# Designing a minibinder for an ArsR/SmtB family transcription factor

How can one small protein cover oily side chains while also satisfying the charged and polar groups beside them? That is the problem posed by this mostly helical site on an ArsR/SmtB family transcription factor from Anaerolinea, whose sequence here may be just one domain. All structures and outcomes are computed, with each change judged from a predicted complex and nothing measured.

The target: MELNLSSTRDIADLARFLQMIGNPLRLEILFCLLEQPCCVCELSSKLNHRQPCISQHLMRLRQAGLVNAKREGWKKYYFIPSPGVKKYLLCLQENWQGGLFNFLEHEKNA

The starting binder, 63 residues forming three helices: MSRRERRRLLQFFTVVNFISFALGVSPSKYPEVVRRNPRLIRRLLDEMDRNAAEDDEIDALDQ

Computed backbone of the complex, before any changes:
Amino acid sequence: MELNLSSTRDIADLARFLQMIGNPLRLEILFCLLEQPCCVCELSSKLNHRQPCISQHLMRLRQAGLVNAKREGWKKYYFIPSPGVKKYLLCLQENWQGGLFNFLEHEKNA
Amino acid sequence: MSRRERRRLLQFFTVVNFISFALGVSPSKYPEVVRRNPRLIRRLLDEMDRNAAEDDEIDALDQ
């Protein structure tokens, strides 16, 4: 998933990846999955969003290869299969919570 | 801030964060990353906007 900036296809592929994570609800879903695999009902409850909406976002993430699913009993659990994607998402999570947005909010509220 | 404005800020942040991650530089260098990669950032954001309608349809399921 590392960027090679030599071709239009590489730019389009990167943009699709970044569009997938650049959605607030999809990013919250991915952050939950960084902690542990989850089913739709757990994500719906934890994030306070309706299951059809959560399920459709998971479908898009799965189609993009960012999450996968496995069955345990009667439930389907989603997880992030790529260690490289996990590594990037951890970086994004850290910078999101302690980085640019916190700096900007502190300056506006000072 | 509107939902659309929050999405756009998130998209901008994720683009700059990714370029910085790929270059191995810290968040303190984000202004330099933006200054040095203006065409790449613009192309990525424009391409990402092309898929925005699908997200609106999915988010309507939440209502």
């Amino acid at each position: 998933m590392e960027l090679n900036l030599s071709s239009t296809r590489d730019i389009a592929d990167l943009a699709r990846f970044l569009q997938m994570i650049g959605n607030p609800l999809r990013l919250e879903i991915l952050f939950c999955l960084l902690e542990q695999p989850c089913c739709v009902c757990e994500l719906s409850s934890k994030l306070n969003h309706r299951q059809p909406c959560i399920s459709q976002h998971l479908m898009r993430l799965r189609q993009a290869g960012l999450v996968n699913a496995k069955r345990e009993g009667w439930k389907k659990y989603y997880f992030i299969p790529s260690p490289g994607v996990k590594k990037y998402l951890l970086c994004l999570q850290e910078n999101w919570q302690g980085g640019l947005f916190n700096f900007l909010e502190h300056e506006k509220n000072a | 801030m509107s939902r659309r404005e929050r999405r756009r800020l998130l998209q901008f942040f994720t683009v700059v964060n990714f370029i910085s991650f790929a270059l191995g530089v810290s968040p303190s260098k984000y202004p330099e990353v933006v200054r040095r990669n203006p065409r790449l950032i613009r192309r990525l954001l424009d391409e990402m906007d092309r898929n925005a309608a699908e997200d609106d349809e999915i988010d309507a399921l939440d209502q």

Each design is compared with the reference, the best design so far, which at first is the starting binder. Replacements are always in the binder.

## 1. Positions 51 and 59

In helix 3, Asn51 rests against the target's Gln19, and Asp59 hydrogen-bonds to its His57. What happens with leucine in place of Asn51 and glutamate in place of Asp59?

Predicted binding is stronger, and this becomes the reference. Leu51 lies against both Arg16 and Gln19 of the target, while Glu59 only grazes its Asn23. Leucine may cover the carbon stems of those polar side chains, though neither replacement is tested alone.

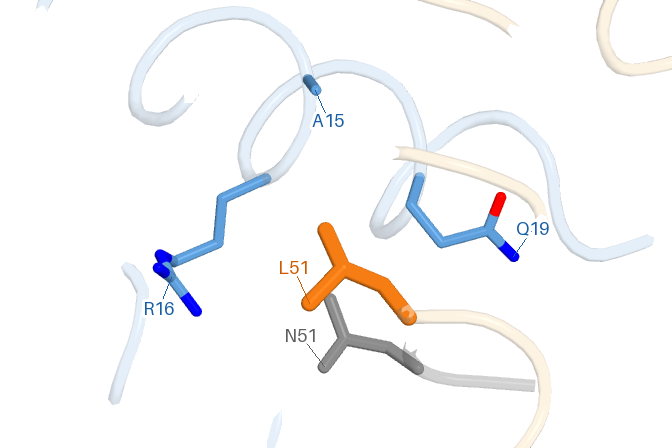
Leucine (orange) in place of Asn51 (gray), with the target's Ala15, Arg16 and Gln19 (blue). Only one of the repeated predictions is pictured each time, with dashes for its possible hydrogen bonds; the text follows the consensus of the predictions, so the two can differ.

## 2. Positions 11 and 12

In helix 1, Gln11 now hydrogen-bonds to the target's Gln19, and Phe12 has no steady partner. How do histidine in place of Gln11 and tyrosine in place of Phe12 fare?

The pair is computed to be favorable and is carried forward. His11 sits against the target's Gly22 and hydrogen-bonds to its backbone, which glycine leaves accessible. Tyr12 reaches the target's Leu104. Either contact could account for the gain.

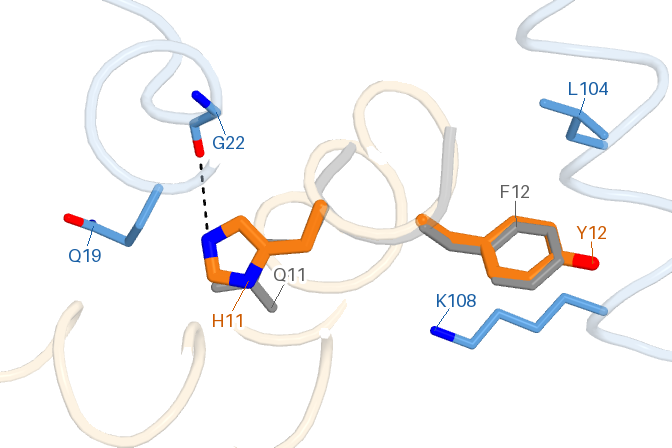
Histidine in place of Gln11 and tyrosine in place of Phe12, with the target's Gln19, Gly22, Leu104 and Lys108.

## 3. Positions 12 and 48

Tyr12 touches the target's Leu104, and Met48, in helix 3, spans its Ala15, Leu18 and Gln19. What about leucine in place of Tyr12 and tyrosine in place of Met48?

Predicted binding is far weaker. Leu12 loses its partner, Tyr48 keeps only Gln19, and the binder's His11 leaves the target's Gly22. A rigid ring may fit poorly where methionine can bend, but the losses cannot be separated.

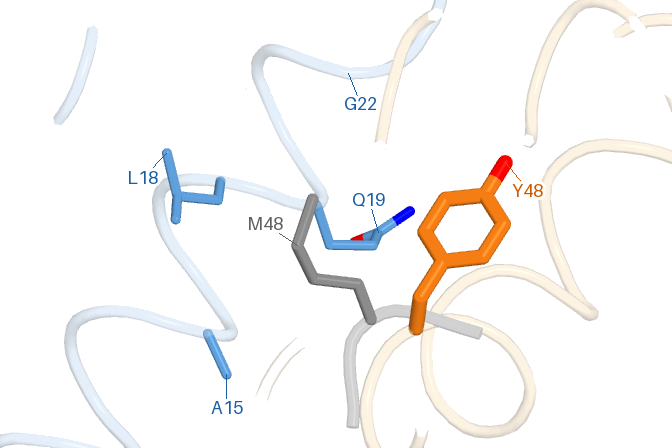
Tyrosine in place of Met48, with the target's Ala15, Leu18, Gln19 and Gly22.

## 4. Positions 18 and 59

Phe18, in helix 1, nestles among the target's Leu14, Phe17, Leu18 and Tyr88, while Glu59 brushes its Asn23. Do tyrosine in place of Phe18 and threonine in place of Glu59 matter?

Predicted binding hardly changes, so the reference stays. Tyr18 keeps the same neighbors, suggesting room for a hydroxyl. Thr59 makes no lasting contact, but there was little to lose.

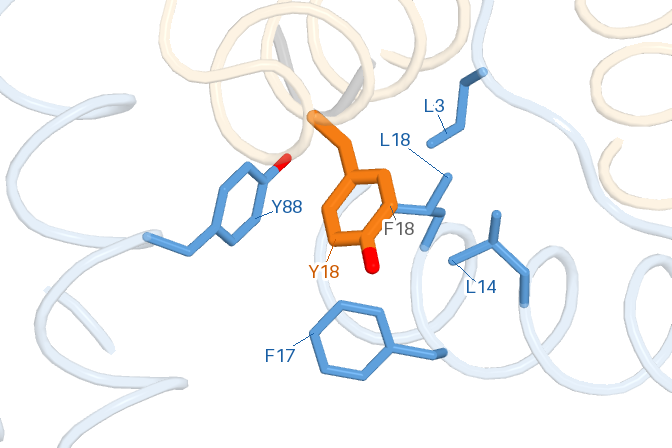
Tyrosine in place of Phe18, with the target's Leu14, Phe17, Leu18 and Tyr88.

## 5. Positions 14 and 54

Thr14, in helix 1, has a backbone hydrogen bond with the target's Tyr88. Glu54, in helix 3, forms a salt bridge and a backbone hydrogen bond with its Arg60. What follows from valine in place of Thr14 and arginine in place of Glu54?

The combination is predicted to be advantageous and becomes the reference. Val14 keeps the Tyr88 bond and packs against the target's Leu18, Ile21 and Leu92, whereas Arg54 scarcely meets Arg60. Trading a hydroxyl for a methyl in oily surroundings plausibly outweighs the lost bridge, though the two replacements are only seen together.

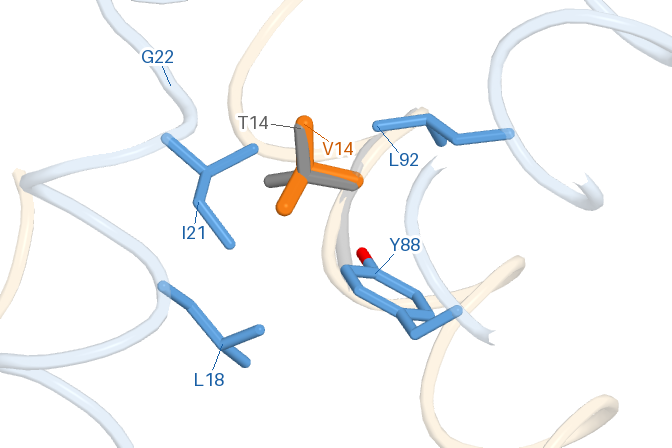
Valine in place of Thr14, with the target's Leu18, Ile21, Tyr88 and Leu92.

## 6. Positions 43 and 52

In helix 3, Arg43 leans on the target's Ile11, and Ala52 just reaches its Gln19. What comes of tryptophan in place of Arg43 and tyrosine in place of Ala52?

The result is computed to be unfavorable. Trp43 touches the target's Ile11 and Ala12, and Tyr52 skims its Gln19 and Asn23. These contacts do not explain the decline.

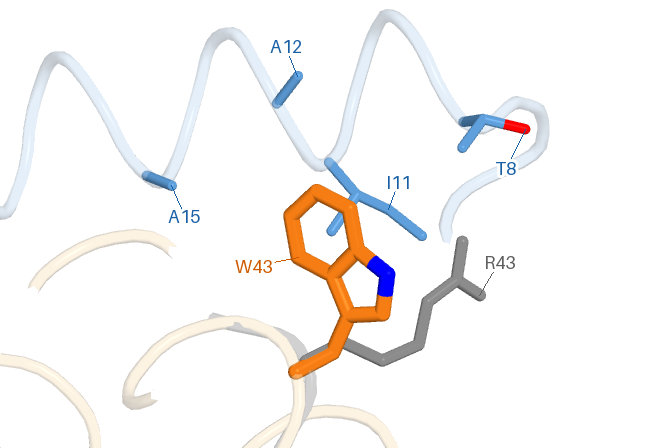
Tryptophan in place of Arg43, with the target's Thr8, Ile11, Ala12 and Ala15.

## 7. Positions 43 and 55

Along helix 3 from Arg43 and its Ile11 contact, Asp55 hydrogen-bonds to the target's Gln19 and Asn23 and forms salt bridges with its Arg26 and Arg60. How does tryptophan in place of Arg43 do alongside isoleucine in place of Asp55?

Predicted binding weakens. Trp43 sits as before, Ile55 makes none of the polar bonds, and the binder's Ile58 loses its packing. The missing carboxylate is a likely cause, although tryptophan may share the blame.

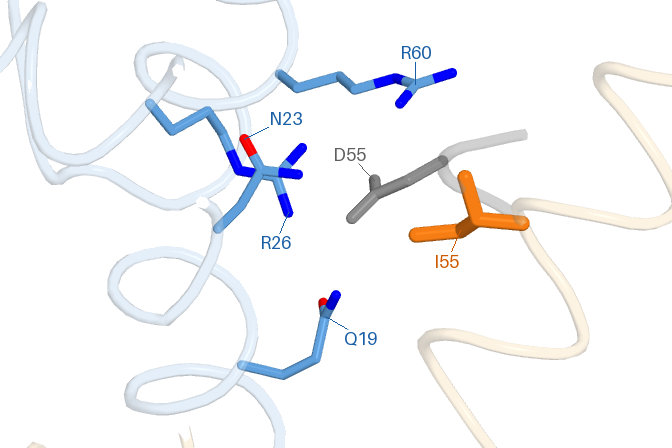
Isoleucine in place of Asp55, with the target's Gln19, Asn23, Arg26 and Arg60.

## 8. Positions 44 and 47

In helix 3, Leu44 contacts the target's Leu14 and Ala15, and Glu47 also meets Ala15. What is the effect of tyrosine in place of Leu44 and threonine in place of Glu47?

The pair is predicted to be severely damaging. Thr47 retains Ala15, and Tyr44 adds the target's Ile11 and Leu18, plus a hydrogen bond to its Leu5 backbone. Yet the binder's Phe18 loses the target's Phe17, so the ring may crowd the shared hydrophobic patch.

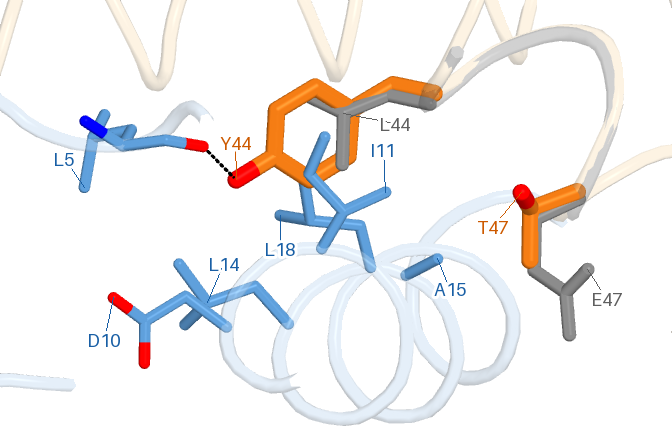
Tyrosine in place of Leu44 and threonine in place of Glu47, with the target's Leu5, Ile11, Leu14, Ala15 and Leu18.

## 9. Positions 22 and 23

At the end of helix 1, Ala22 touches the target's Leu3, and Leu23 its Met1, Glu2 and Leu3. Where do lysine in place of Ala22 and phenylalanine in place of Leu23 lead?

They are computed to be neutral. Lys22 has no steady contact, while Phe23 keeps leucine's partners, perhaps because the target's terminal loop can adapt.

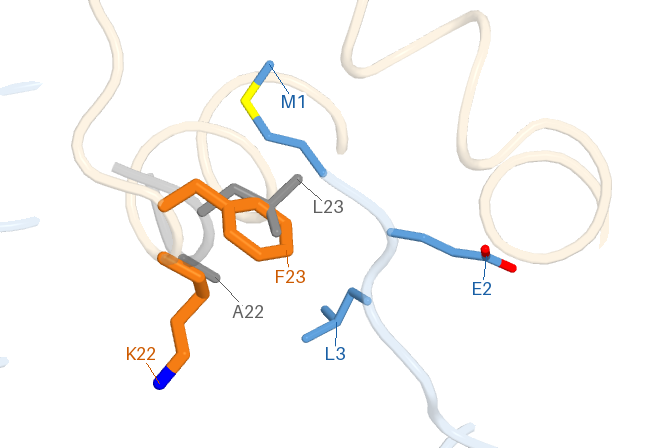
Phenylalanine in place of Leu23 and lysine in place of Ala22, with the target's Met1, Glu2 and Leu3.

## 10. Positions 36 and 63

Arg36, in helix 2, lies against the target's Met1, and the terminal Gln63 has a backbone hydrogen bond with its Arg50. What do glutamine in place of Arg36 and leucine in place of Gln63 bring?

Predicted binding stays about level. Gln36 adds a hydrogen bond to the Met1 backbone, with no evident benefit. Leu63 keeps the Arg50 bond, which needs no particular side chain.

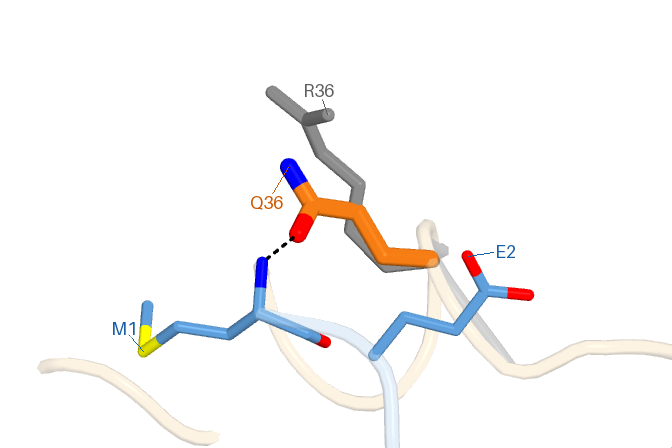
Glutamine in place of Arg36, with the target's Met1 and Glu2.

## 11. Positions 32 and 43

Glu32, in helix 2, touches the target's Met1, and Arg43 its Ile11. How does the complex take lysine in place of Glu32 and isoleucine in place of Arg43?

The pair is predicted to be tolerated, without gain. Lys32 still meets Met1, and Ile43 only brushes Ile11. Neither original charge appears essential.

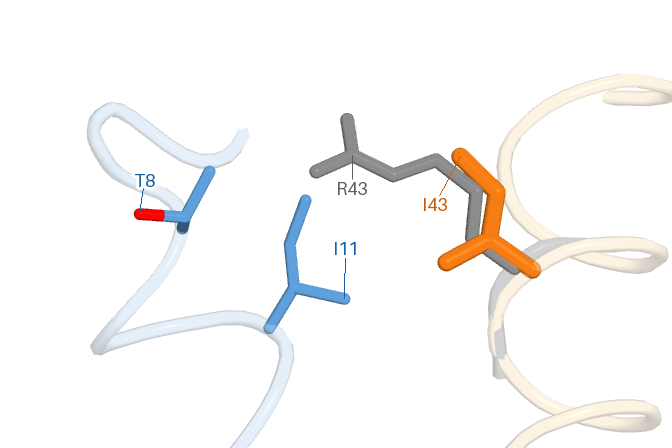
Isoleucine in place of Arg43, with the target's Thr8 and Ile11.

## 12. Positions 14 and 40

Val14 sits among the target's Leu18, Ile21 and Leu92, and Leu40, in helix 3, meets its Leu3, Leu5 and Ile11. What results from tyrosine in place of Val14 and methionine in place of Leu40?

This is computed to be highly unfavorable. Tyr14 shifts toward the target's Gly22, Leu27 and Trp96 and loses the Tyr88 bond, while Met40 gives up Ile11. The binder's Leu10 also leaves the target's Gly22, Asn23 and Pro24, suggesting that the ring displaces helix 1.

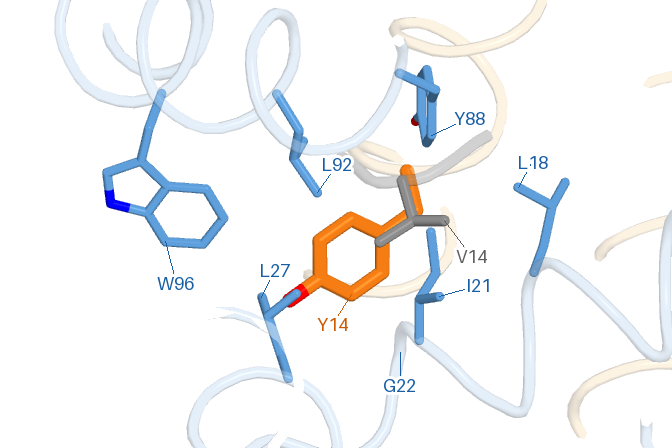
Tyrosine in place of Val14, with the target's Leu18, Ile21, Gly22, Leu27, Leu92 and Trp96.

## 13. Positions 13 and 22

Phe13, in helix 1, contacts the target's Leu92, Asn95, Trp96, Leu100, Phe101 and Leu104, while Ala22 meets its Leu3. What about methionine in place of Phe13 and glutamine in place of Ala22?

Little changes in predicted binding. Met13 loses Leu92 and Asn95 but holds the rest, and Gln22 keeps Leu3. A sizeable nonpolar side chain seems sufficient at 13, even without a ring.

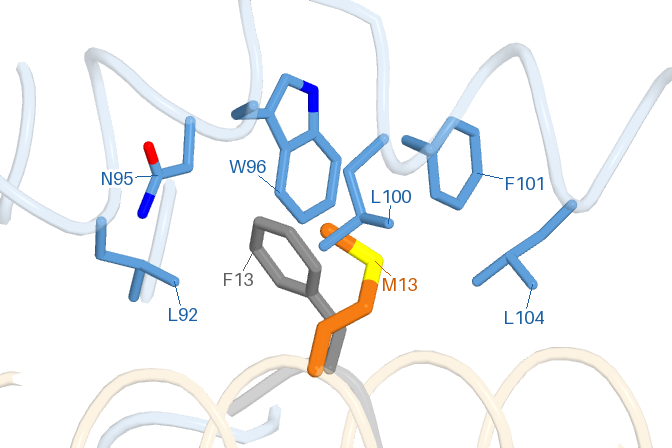
Methionine in place of Phe13, with the target's Leu92, Asn95, Trp96, Leu100, Phe101 and Leu104.

## 14. Positions 21 and 58

Phe21, in helix 1, covers the target's Lys87, Tyr88 and Cys91, and Ile58, in helix 3, its Gln56, His57 and Arg60. How do glutamine in place of Phe21 and asparagine in place of Ile58 compare?

Predicted binding is weaker. Gln21 retains only Tyr88, and Asn58 hardly reaches Gln56 and Arg60. Both amides probably cover less surface, and either could be responsible.

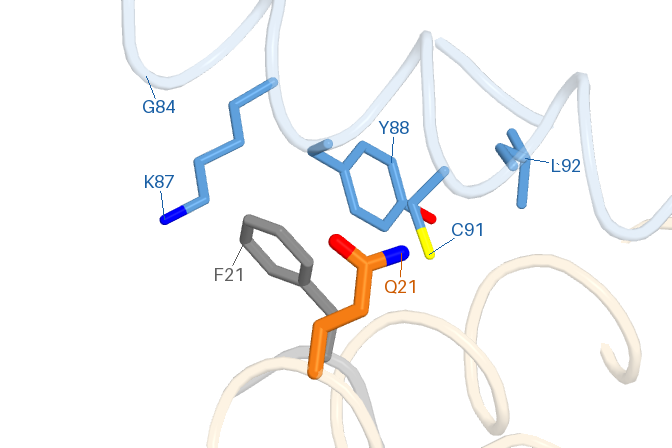
Glutamine in place of Phe21, with the target's Lys87, Tyr88 and Cys91.

## 15. Positions 44 and 63

Leu44 rests on the target's Leu14 and Ala15, and Gln63 has its backbone bond with the target's Arg50. What happens with valine in place of Leu44 and methionine in place of Gln63?

The outcome is computed to be about even. Val44 trades Leu14 for the target's Ile11, and Met63 preserves the bond. Position 44 seems to accept a smaller aliphatic group more readily than a ring.

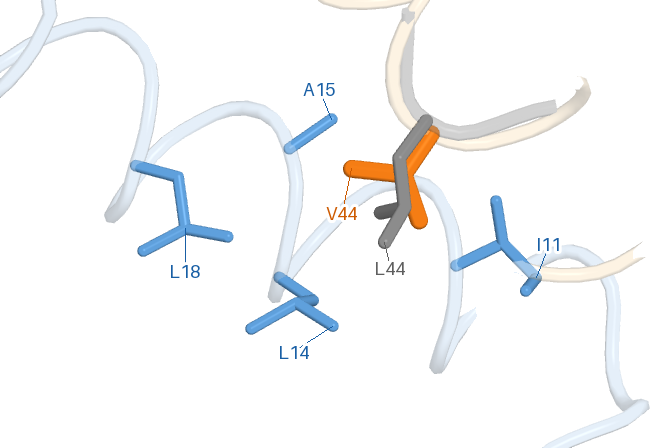
Valine in place of Leu44, with the target's Ile11, Leu14, Ala15 and Leu18.

## 16. Positions 37 and 62

Asn37, in a loop, hydrogen-bonds to the backbone of the target's Met1 and Leu3. Asp62, in helix 3, bonds to the target's His49 and Arg50 backbone and touches its Cys53. What do lysine in place of Asn37 and glutamine in place of Asp62 do?

Together they are predicted to be damaging. Lys37 loses steady contact, and Gln62 keeps His49 and Cys53 but drops Arg50. The short originals may be better shaped for bonding to backbone.

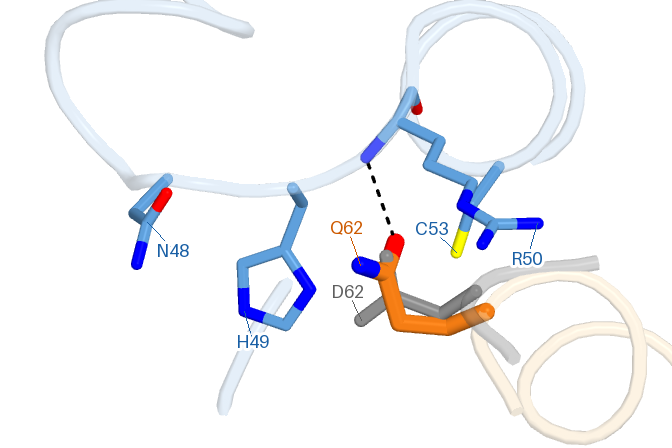
Glutamine in place of Asp62, with the target's His49, Arg50 and Cys53.

## 17. Positions 43 and 63

Arg43 borders the target's Ile11, and Gln63 bonds with its Arg50. What is the effect of tyrosine in place of Arg43 and alanine in place of Gln63?

Predicted binding is essentially unchanged, and both contacts persist. Position 43 evidently has room for a ring, although both tryptophan designs fare worse.

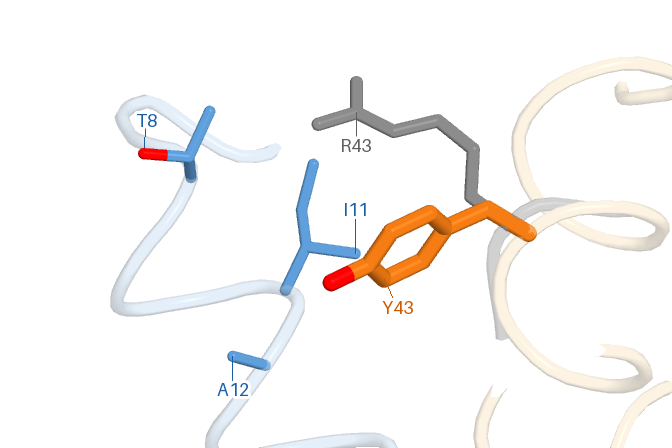
Tyrosine in place of Arg43, with the target's Thr8, Ile11 and Ala12.

## 18. Positions 23 and 55

Leu23 lies along the target's Met1, Glu2 and Leu3, and Asp55 engages its Gln19, Asn23, Arg26 and Arg60. What follows from glycine in place of Leu23 and tyrosine in place of Asp55?

Predicted binding is much weaker. Gly23 has no steady partner, and Tyr55 merely grazes Arg60. As in design 7, the polar network around 55 is gone, and glycine may also loosen helix 1.

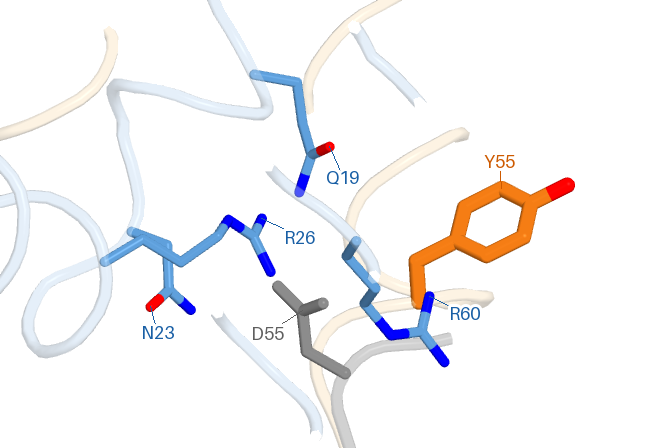
Tyrosine in place of Asp55, with the target's Gln19, Asn23, Arg26 and Arg60.

## What this target wants

Design 5 is the best overall, with far stronger predicted binding than the start and a confidently modelled interface. It carries His11, Tyr12, Val14, Leu51, Arg54 and Glu59.

Its sequence: MSRRERRRLLHYFVVVNFISFALGVSPSKYPEVVRRNPRLIRRLLDEMDRLAARDDEIEALDQ

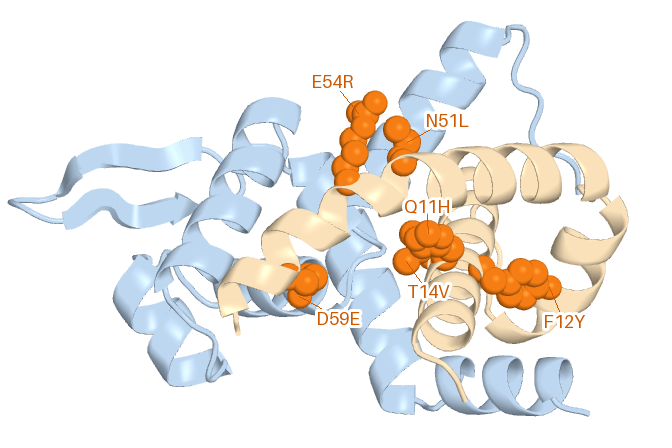
The final complex, with the target pale blue, the binder pale orange and the side chains that differ from the start as orange spheres.

Because replacements come in pairs, advice on single positions is inferred. On the binder's helix 1, the predictions favor compact valine at 14, phenylalanine or methionine at 13, and aromatic rings at 18 and 21, all against the target's hydrophobic face around Leu18, Tyr88, Leu92 and Trp96. His11 and Tyr12 extend the contact to the target's Gly22 and Leu104.

On helix 3, they favor nonpolar, ring-free side chains at 40, 44, 48, 51 and 58, with aspartate at 55 between the target's Arg26 and Arg60. The binder's Asn37 and Asp62 appear worth keeping for their bonds to target backbone, and a large hydrophobe at 23 for covering the target's terminal loop. Binder positions 22, 32, 36, 59 and 63 look permissive.

The predictions argue against tyrosine at 14, 44 or 48, tryptophan at 43, polar amides at 21 and 58, and giving up the carboxylate at 55.